# Nanobody designs against a bacterial DinB-like domain-containing protein

The target is a bacterial DinB-like domain-containing protein.

Target sequence: MHPVAAAATAMLDQCEAFIRTIPSDAYTVESRALKGGTIGKHIRHTLDHYRAALAACTGTIIDYDRRERDVPMETDPEAALRAIDDLRRAVEGLKRSDLASPVRIRVMVSGDGTEVELGSTLARELAFASHHAVHHHAMLGAIAEEVGVSVSQDFGKAPSTLSYERGMR

Starting nanobody binder, numbered sequentially along the chain: QVQLVESGGGLVQAGGSLRLSCAASGIIFSDYTMAWYRQDPGKQRALVARIFILGIPIYDDSVKGRFTISRDNAKNTVHLQMNSLKPEDTAVYYCNAELSLSSGEYWGQGTQVTVSS

In silico complex, binder last:
Amino acid sequence: MHPVAAAATAMLDQCEAFIRTIPSDAYTVESRALKGGTIGKHIRHTLDHYRAALAACTGTIIDYDRRERDVPMETDPEAALRAIDDLRRAVEGLKRSDLASPVRIRVMVSGDGTEVELGSTLARELAFASHHAVHHHAMLGAIAEEVGVSVSQDFGKAPSTLSYERGMR
Amino acid sequence: QVQLVESGGGLVQAGGSLRLSCAASGIIFSDYTMAWYRQDPGKQRALVARIFILGIPIYDDSVKGRFTISRDNAKNTVHLQMNSLKPEDTAVYYCNAELSLSSGEYWGQGTQVTVSS
Repeated sequence: MHPVAAAATAMLDQCEAFIRTIPSDAYTVESRALKGGTIGKHIRHTLDHYRAALAACTGTIIDYDRRERDVPMETDPEAALRAIDDLRRAVEGLKRSDLASPVRIRVMVSGDGTEVELGSTLARELAFASHHAVHHHAMLGAIAEEVGVSVSQDFGKAPSTLSYERGMR
Repeated sequence: QVQLVESGGGLVQAGGSLRLSCAASGIIFSDYTMAWYRQDPGKQRALVARIFILGIPIYDDSVKGRFTISRDNAKNTVHLQMNSLKPEDTAVYYCNAELSLSSGEYWGQGTQVTVSS
């Protein structure tokens, strides 16, 4: 498996393990430390980035800023687990030629709604989705602490932080 | 009662196009990964295309660039747009629905596609 696909699979596995660890009624509890954030919202943001990147397999322009309405995975942990399994299977189906494919992204660059299109590769955008996921996993770790659930000491840490702590840099 | 009903098969000349449709009932359609398989006589069914619950498609290499799978969750339908058809695309095409995280799956009865030279 390509290292970028393996990293994406590992982040998705972290999401699954986290959901299976927490009490189901904690999924939508609003965090005081994170001012109204919920586990469900952070899971959704991680999964939305992977979904947006993988949609480029059809030649569509990647749009990380598009928000869908009525997203079951934000409030229903079983729906999130199904989406995670879905994304994992899609990542596992990627070939090296798919990962090298040129893609286009659309991004809003200012609060006035200005958008630009940028060129990239699918591998680069999957790596971005995985780096973005670190942010949300750190927030999940904070929420887990609020609800009295233990998570791995390494959960939510960037790869470069883990490499440094293990003496690999 | 779960039903998957295919339509849109038929006879077409090489280079032509067909659009297959599959209407699903008796399931929560948005929870299912949908797929099209095809089968030559005496062979096992082979994956043609799959579309995951989040709308991500995958294709067998033999149809990539020619076939497009899509789904409409509001209408509980999945489609296969087949362009640039070749005689080797001749097969019975089956709709498949698979529930993520389980071994539960359903099959349609199949629709014949015949591509003549």

All structures and binding outcomes here are computed predictions, and none comes from an experiment.

## I58L

Binder Ile58, in CDR2, has no steady contact with the target. The I58L mutant looks like a large improvement in predicted binding and becomes the current lead.

Leu58 packs against target Gly93. Nearby, binder Pro57 now meets target Cys57, and binder Leu54 gains a backbone hydrogen bond to target Arg51. Moving the side-chain branch one carbon outward probably lets it reach the space over the glycine and helps seat the loop.

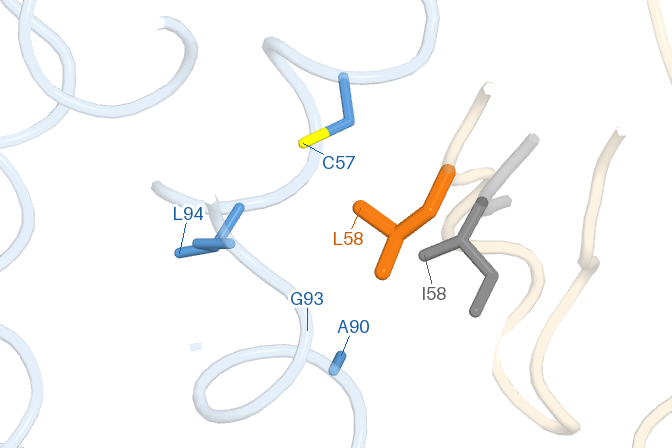
Close-up of I58L with target Cys57, Ala90, Gly93 and Leu94, showing the old side chain in gray, the new one in orange and target residues in blue. Each close-up shows one of several predicted models, with close polar atoms joined by dashes; only those that persist from model to model count as bonds in the text.

## F52R

Binder Phe52, in CDR2, lies against Asp86, Arg89 and Ala90 of a target helix. Predicted binding after F52R is far worse than that of the current lead.

The design has no reliable pose, so its contacts cannot be read. Losing the ring's flat packing surface is a plausible cause, and a positive charge beside target Arg89 may add to the cost.

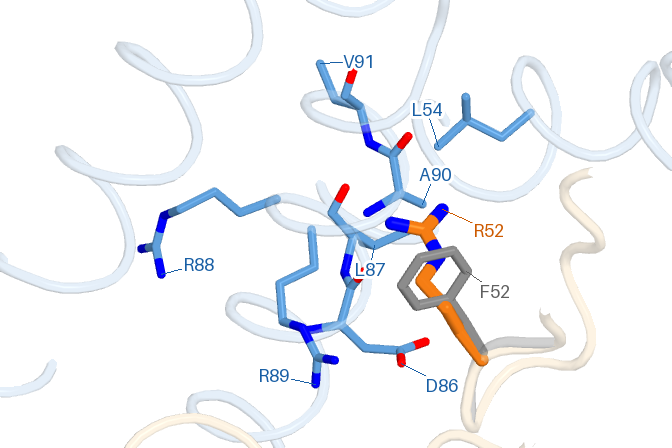
F52R laid onto the earlier design's pose, with target residues including Asp86, Arg89 and Ala90.

## S100L

Binder Ser100, in CDR3, hydrogen-bonds to target Asp85. Once S100L is made, the binder is expected to grip the target more loosely than the current lead does.

Leu100 packs on target Asp85, Asp86 and Arg89 but cannot make the hydroxyl's bond. In this setting, nonpolar contact with charged residues seems not to repay the loss.

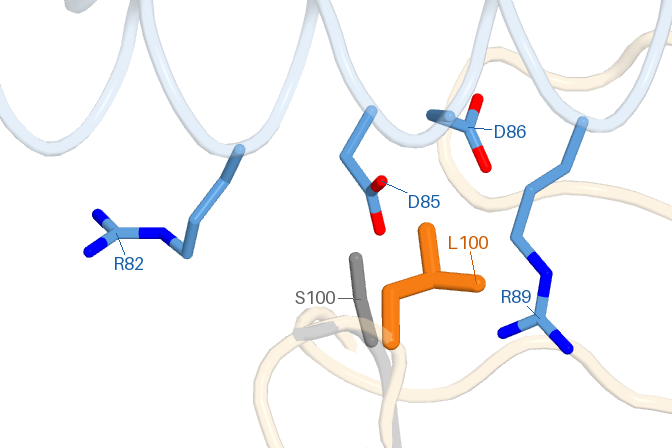
S100L with target Arg82, Asp85, Asp86 and Arg89.

## G55H

Binder Gly55, in CDR2, only grazes target Thr58. G55H is predicted to leave binding about unchanged, and it is not kept.

His55 also just brushes that threonine, while binder Leu54 loses its backbone hydrogen bond to target Arg51. The ring probably finds room by pointing away from the interface, where it adds little.

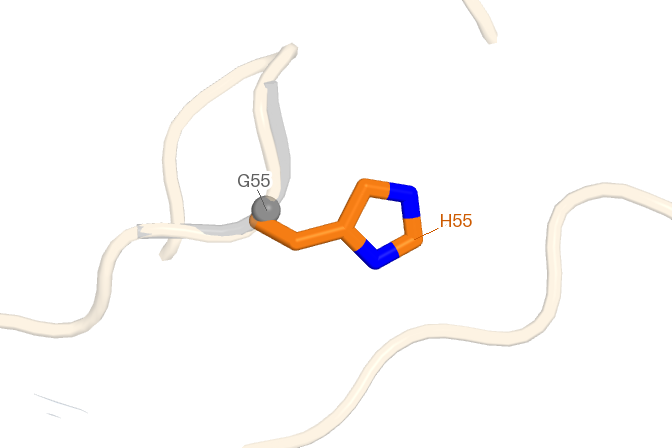
G55H, with no target residue close enough to be drawn.

## L54I

Binder Leu54, in CDR2, packs among target Arg51, Ala83, Asp86 and Leu87, and its backbone hydrogen-bonds to Arg51 and Asp86. For mutant L54I, predicted target binding is greatly diminished, so leucine stays.

No dependable pose emerges. Since the two residues are isomers, shape is the likely issue: branching next to the backbone may spoil both the fit and the hydrogen-bond geometry.

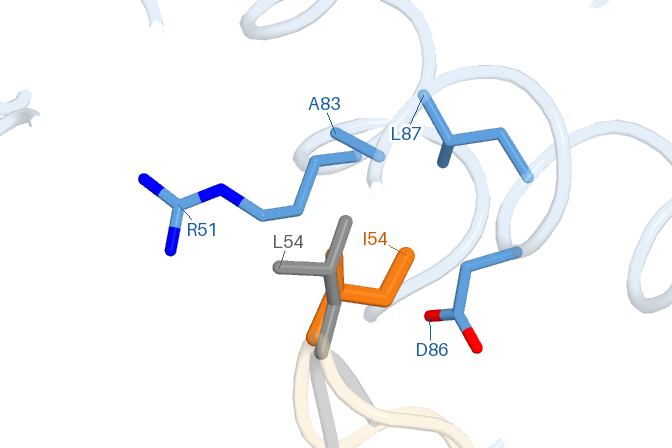
L54I with target Arg51, Ala83, Asp86 and Leu87.

## I53Y

Binder Ile53, in CDR2, packs on target Asp86 and bonds to it through the backbone. The I53Y mutant looks like a big step backward in predicted binding and is dropped.

Tyr53 keeps both interactions and also reaches target Arg82 and Ala83, while binder Leu101 picks up target Leu81. These added contacts do not explain the loss. The site may simply suit a compact hydrocarbon better than a large, polar-tipped ring.

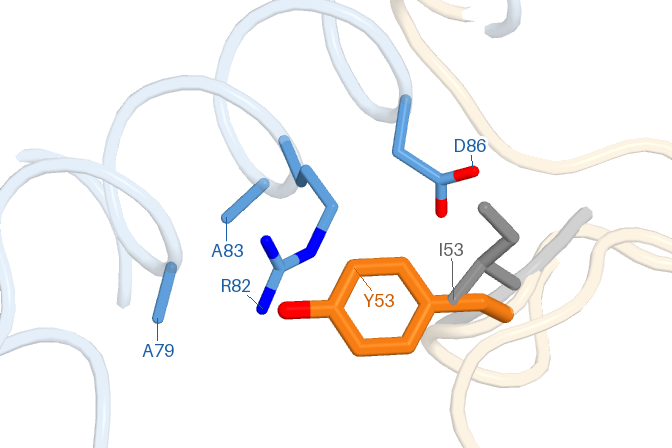
I53Y with target Ala79, Arg82, Ala83 and Asp86.

## L101V

Binder Leu101, in CDR3, rests on target Arg82 and Asp85, with a backbone hydrogen bond to Asp85. Modelled binding after L101V is on par with that of the current lead, which retains leucine.

The shorter Val101 makes only glancing contact with Asp85. That so much contact can go at no clear cost suggests this position carries little of the interface.

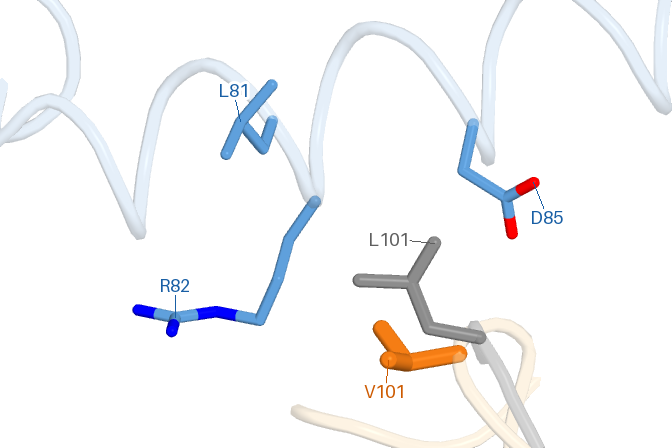
L101V with target Leu81, Arg82 and Asp85.

## D31G

Binder Asp31, in CDR1, formed a salt bridge with target Arg82 in the starting design but only skims it in the current lead. Once D31G is made, the binder is predicted to hold the target far more loosely, and the change is set aside.

Gly31 has no steady target contact. Losing so faint a touch hardly explains the result. Glycine's extra backbone freedom may instead unsettle CDR1.

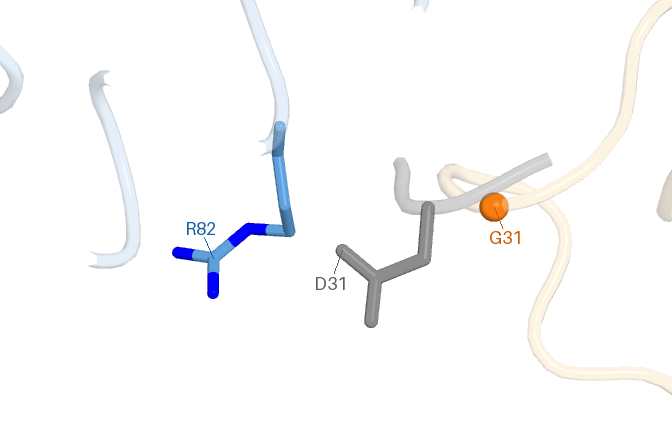
D31G with target Arg82.

## F52L

In the current lead, binder Phe52 still covers target Asp86, Arg89 and Ala90. F52L is predicted to weaken binding sharply, so phenylalanine remains.

Leu52 keeps Asp86 and Ala90 but misses Arg89. Binder Leu58 shifts from target Gly93 to Ala90, and binder Pro57 leaves target Cys57. Binder Ile53 and Leu101 gain packing on target Arg82 and Leu81, respectively. With both arginine and leucine faring badly, the broad aromatic ring appears to matter, perhaps by covering Arg89 and keeping CDR2 in position.

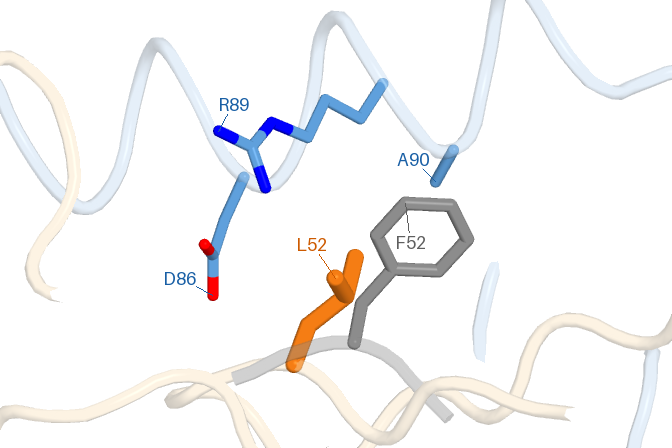
F52L with target Asp86, Arg89 and Ala90.

## I53T

Binder Ile53 meets target Asp86 through side-chain packing and a backbone hydrogen bond. For mutant I53T, computed binding is diminished, and the current lead stands.

Thr53 keeps these contacts and adds a hydrogen bond to Asp86. Binder Ser100 also bonds to Asp86 and packs on target Asp85, and binder Asp61 packs on target Lys95. However, binder Leu54 loses its packing and backbone bond with Asp86. As with tyrosine, more contact brings no benefit, which suggests a preference for isoleucine's nonpolar shape.

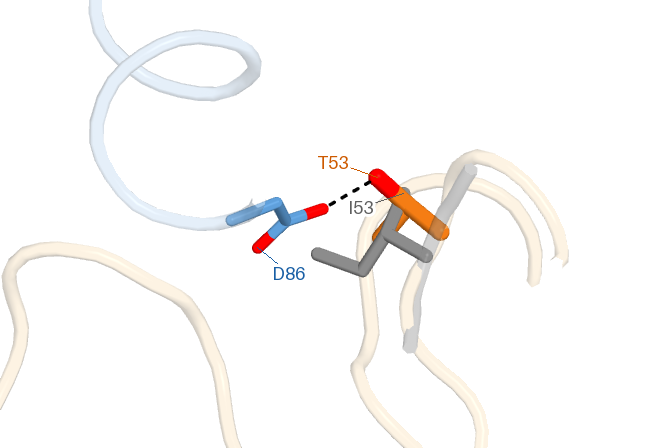
I53T with target Asp86.

## L99P

Binder Leu99, in CDR3, makes only marginal contact with target Arg89. The L99P mutant looks like an improvement in predicted binding, and I58L/L99P becomes the current lead.

Pro99 is just as marginal against Arg89, so direct contacts do not account for the gain. Proline restricts the backbone and may hold CDR3 in a shape suited to the target helix.

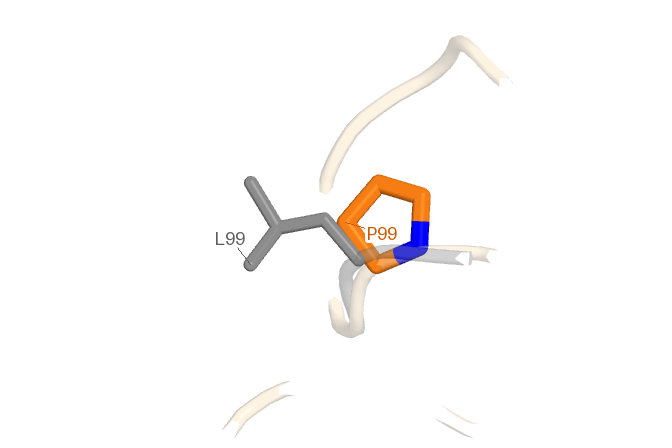
L99P, with no target residue near enough to be drawn.

## I53T again

With Pro99 in place, binder Ile53 still packs on target Asp86 and makes its backbone bond there. Predicted binding after I53T is worse than that of the current lead, so isoleucine stays.

Thr53 again adds a hydrogen bond to Asp86. This time binder Leu54 keeps its contacts, while binder Ser100 loses its bond to target Asp85. Because the side effects differ between backgrounds, the shared cause is more likely the loss of nonpolar bulk at position 53.

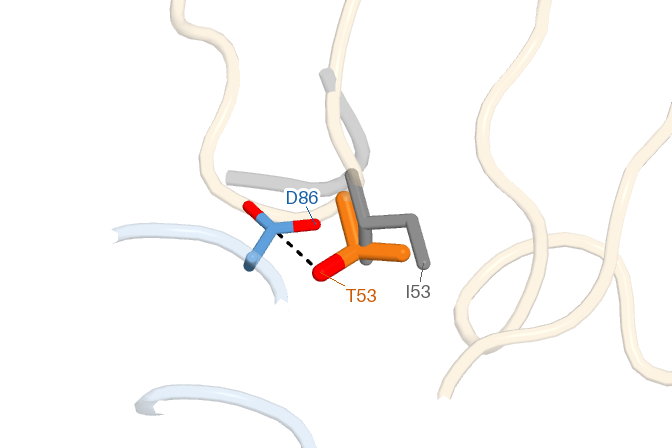
I53T in the Pro99 background, with target Asp86.

## I56R

Binder Ile56, in CDR2, packs against target Leu54, Cys57 and Ala90. Once I56R is made, the binder is expected to grip far more weakly than the current lead, and the change is discarded.

The model yields no trustworthy pose. This patch of the target is nonpolar, and a long, charged side chain would probably be hard to fit and costly to bury there.

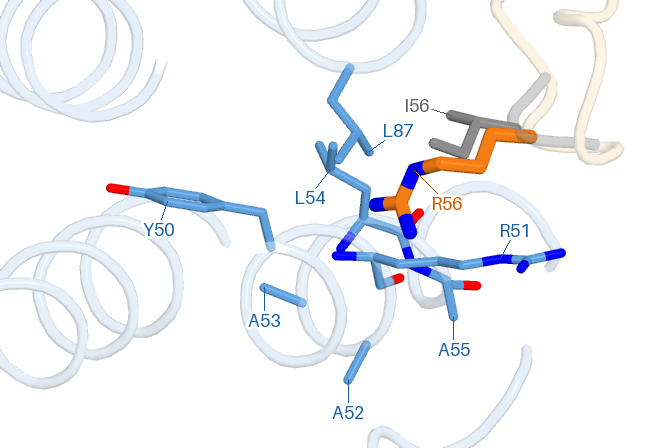
I56R laid onto the earlier design's pose, with target residues including Arg51, Leu54 and Leu87.

## P57I

Binder Pro57, in CDR2, sits against target Cys57 and Thr58. P57I is predicted to strengthen binding, making P57I/I58L/L99P the current lead.

Ile57 packs on Thr58, and contact with target Cys57 passes from binder positions 56 and 57 to Leu58. In CDR3, binder Ser100 gains packing on target Arg82 and a hydrogen bond to its backbone. Removing the proline's constraint may let the binder settle into a better overall fit.

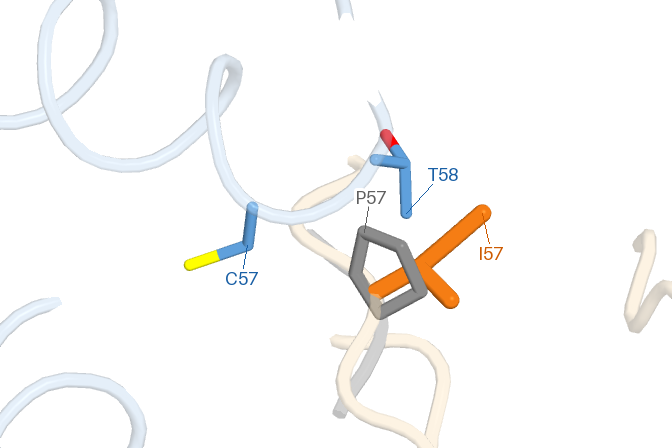
P57I with target Cys57 and Thr58.

## S100L again

Binder Ser100 now packs on target Arg82 and hydrogen-bonds to its backbone, as well as to target Asp85. For mutant S100L, predicted binding is roughly preserved, and serine is retained.

Leu100 packs on target Arg82, Asp85 and Asp86. Binder Ser102 gains a backbone bond to target Arg89, while binder Lys64 loses its salt bridge with target Asp98. The new contacts seem to offset the lost ones here, unlike before, so the cost of leucine apparently depends on the background.

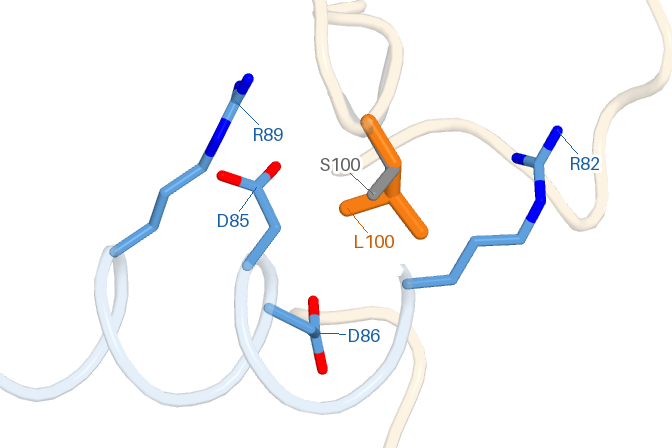
S100L in the P57I/I58L/L99P background, with target Arg82, Asp85, Asp86 and Arg89.

## D31R

Binder Asp31 has no steady target contact in the current lead. In predicted binding, the D31R mutant looks like a wash, and it is not carried forward.

Arg31 packs on target Arg82, bringing like charges together. Binder Ser102 gains a backbone bond to target Arg89, and binder Ser100 loses its bond to target Asp85. Tolerance of a reversed charge suggests that glycine's earlier penalty came from the backbone, although the backgrounds differ.

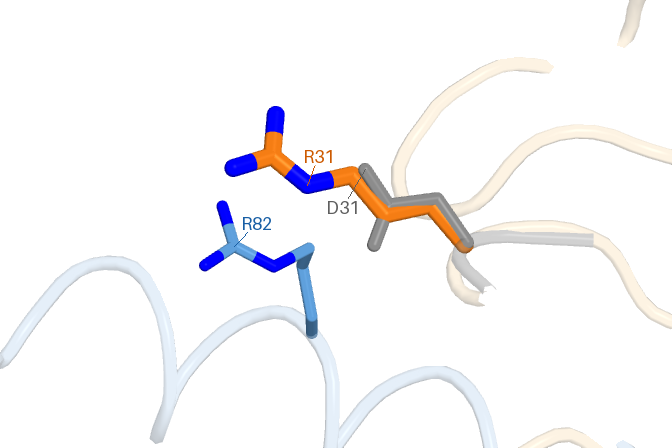
D31R with target Arg82.

## E105Q

Binder Glu105, in CDR3, makes no lasting contact with the target. Computed binding after E105Q is level with that of the current lead, which keeps glutamate.

Gln105 likewise stays clear of the target, so the charge here probably matters little. Binder Ser100 loses its hydrogen bonds to target Arg82 and Asp85, while binder Ser102 gains a backbone bond to target Arg89. CDR3 seems able to trade these bonds at little cost.

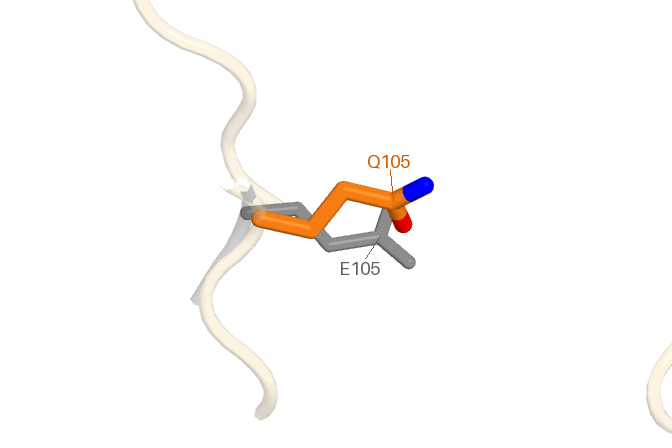
E105Q, with no target residue close enough to be drawn.

## L58W

Binder Leu58 packs on target Cys57 and Gly93. Once L58W is made, the binder is predicted to grip the target much more loosely than the current lead does.

Trp58 only brushes Gly93. Binder Tyr59 loses its backbone bond to target Lys95, and binder Asp61 loses its bond to target Ser97 and moves away from target Asp98. Binder Asp31 gains packing on target Arg82. The indole is probably too bulky for the space leucine fills and lifts this edge of the binder away.

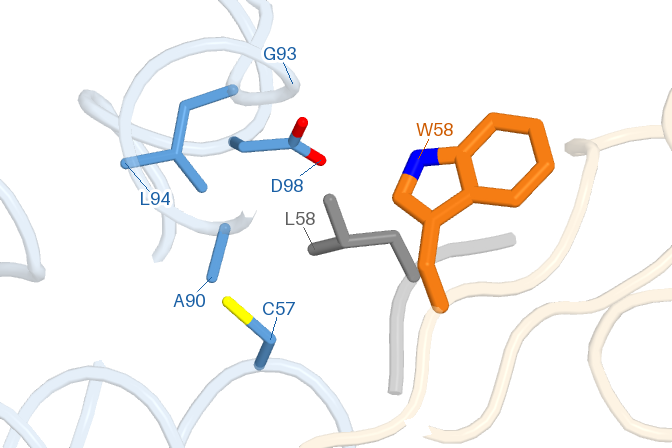
L58W with target Cys57, Ala90, Gly93, Leu94 and Asp98.

## What this target wants from a binder

The best design overall is P57I/I58L/L99P, with a confidently modelled interface and far better predicted binding than the start.

Final sequence: QVQLVESGGGLVQAGGSLRLSCAASGIIFSDYTMAWYRQDPGKQRALVARIFILGIILYDDSVKGRFTISRDNAKNTVHLQMNSLKPEDTAVYYCNAEPSLSSGEYWGQGTQVTVSS

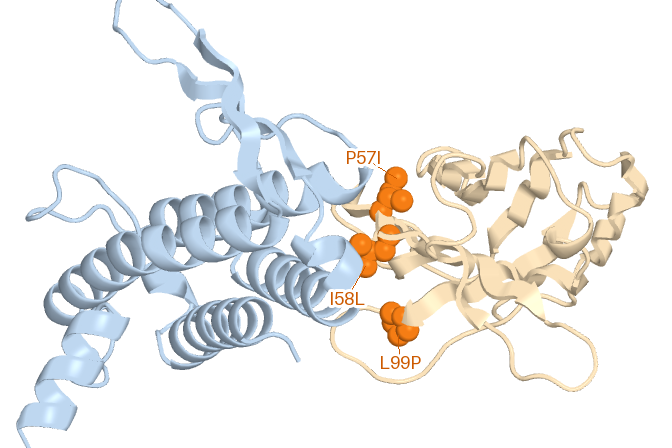
The final complex, with the target in pale blue, the binder in pale orange and the side chains that differ from the start as orange spheres.

The predictions favor a closely fitted, nonpolar CDR2. They call for an aromatic Phe52 over target Asp86, Arg89 and Ala90, and for Leu54 against target Arg51, Ala83 and Leu87. Binder Ile53 and Leu54 both offer backbone hydrogen bonds to target Asp86. Binder Ile56 suits target Leu54 and Ala90, Ile57 suits target Thr58, and Leu58 fits against target Cys57 and Gly93.

Polar contacts surround this core, though their individual worth is mostly untested. Binder Thr33 and Glu98 engage target Arg89, Tyr59 and Asp61 engage target Lys95, and Lys64 pairs with target Asp98. In CDR3, the predictions favor proline at 99, and serine at 100 does at least as well as leucine. Binder positions 55, 101 and 105 tolerate the changes tried, without gain.

They disfavor arginine at binder positions 52 and 56, leucine at 52, tyrosine or threonine at 53, isoleucine at 54, tryptophan at 58 and glycine at 31. Across CDR2, side-chain shape appears to matter more to predicted binding than added contacts do.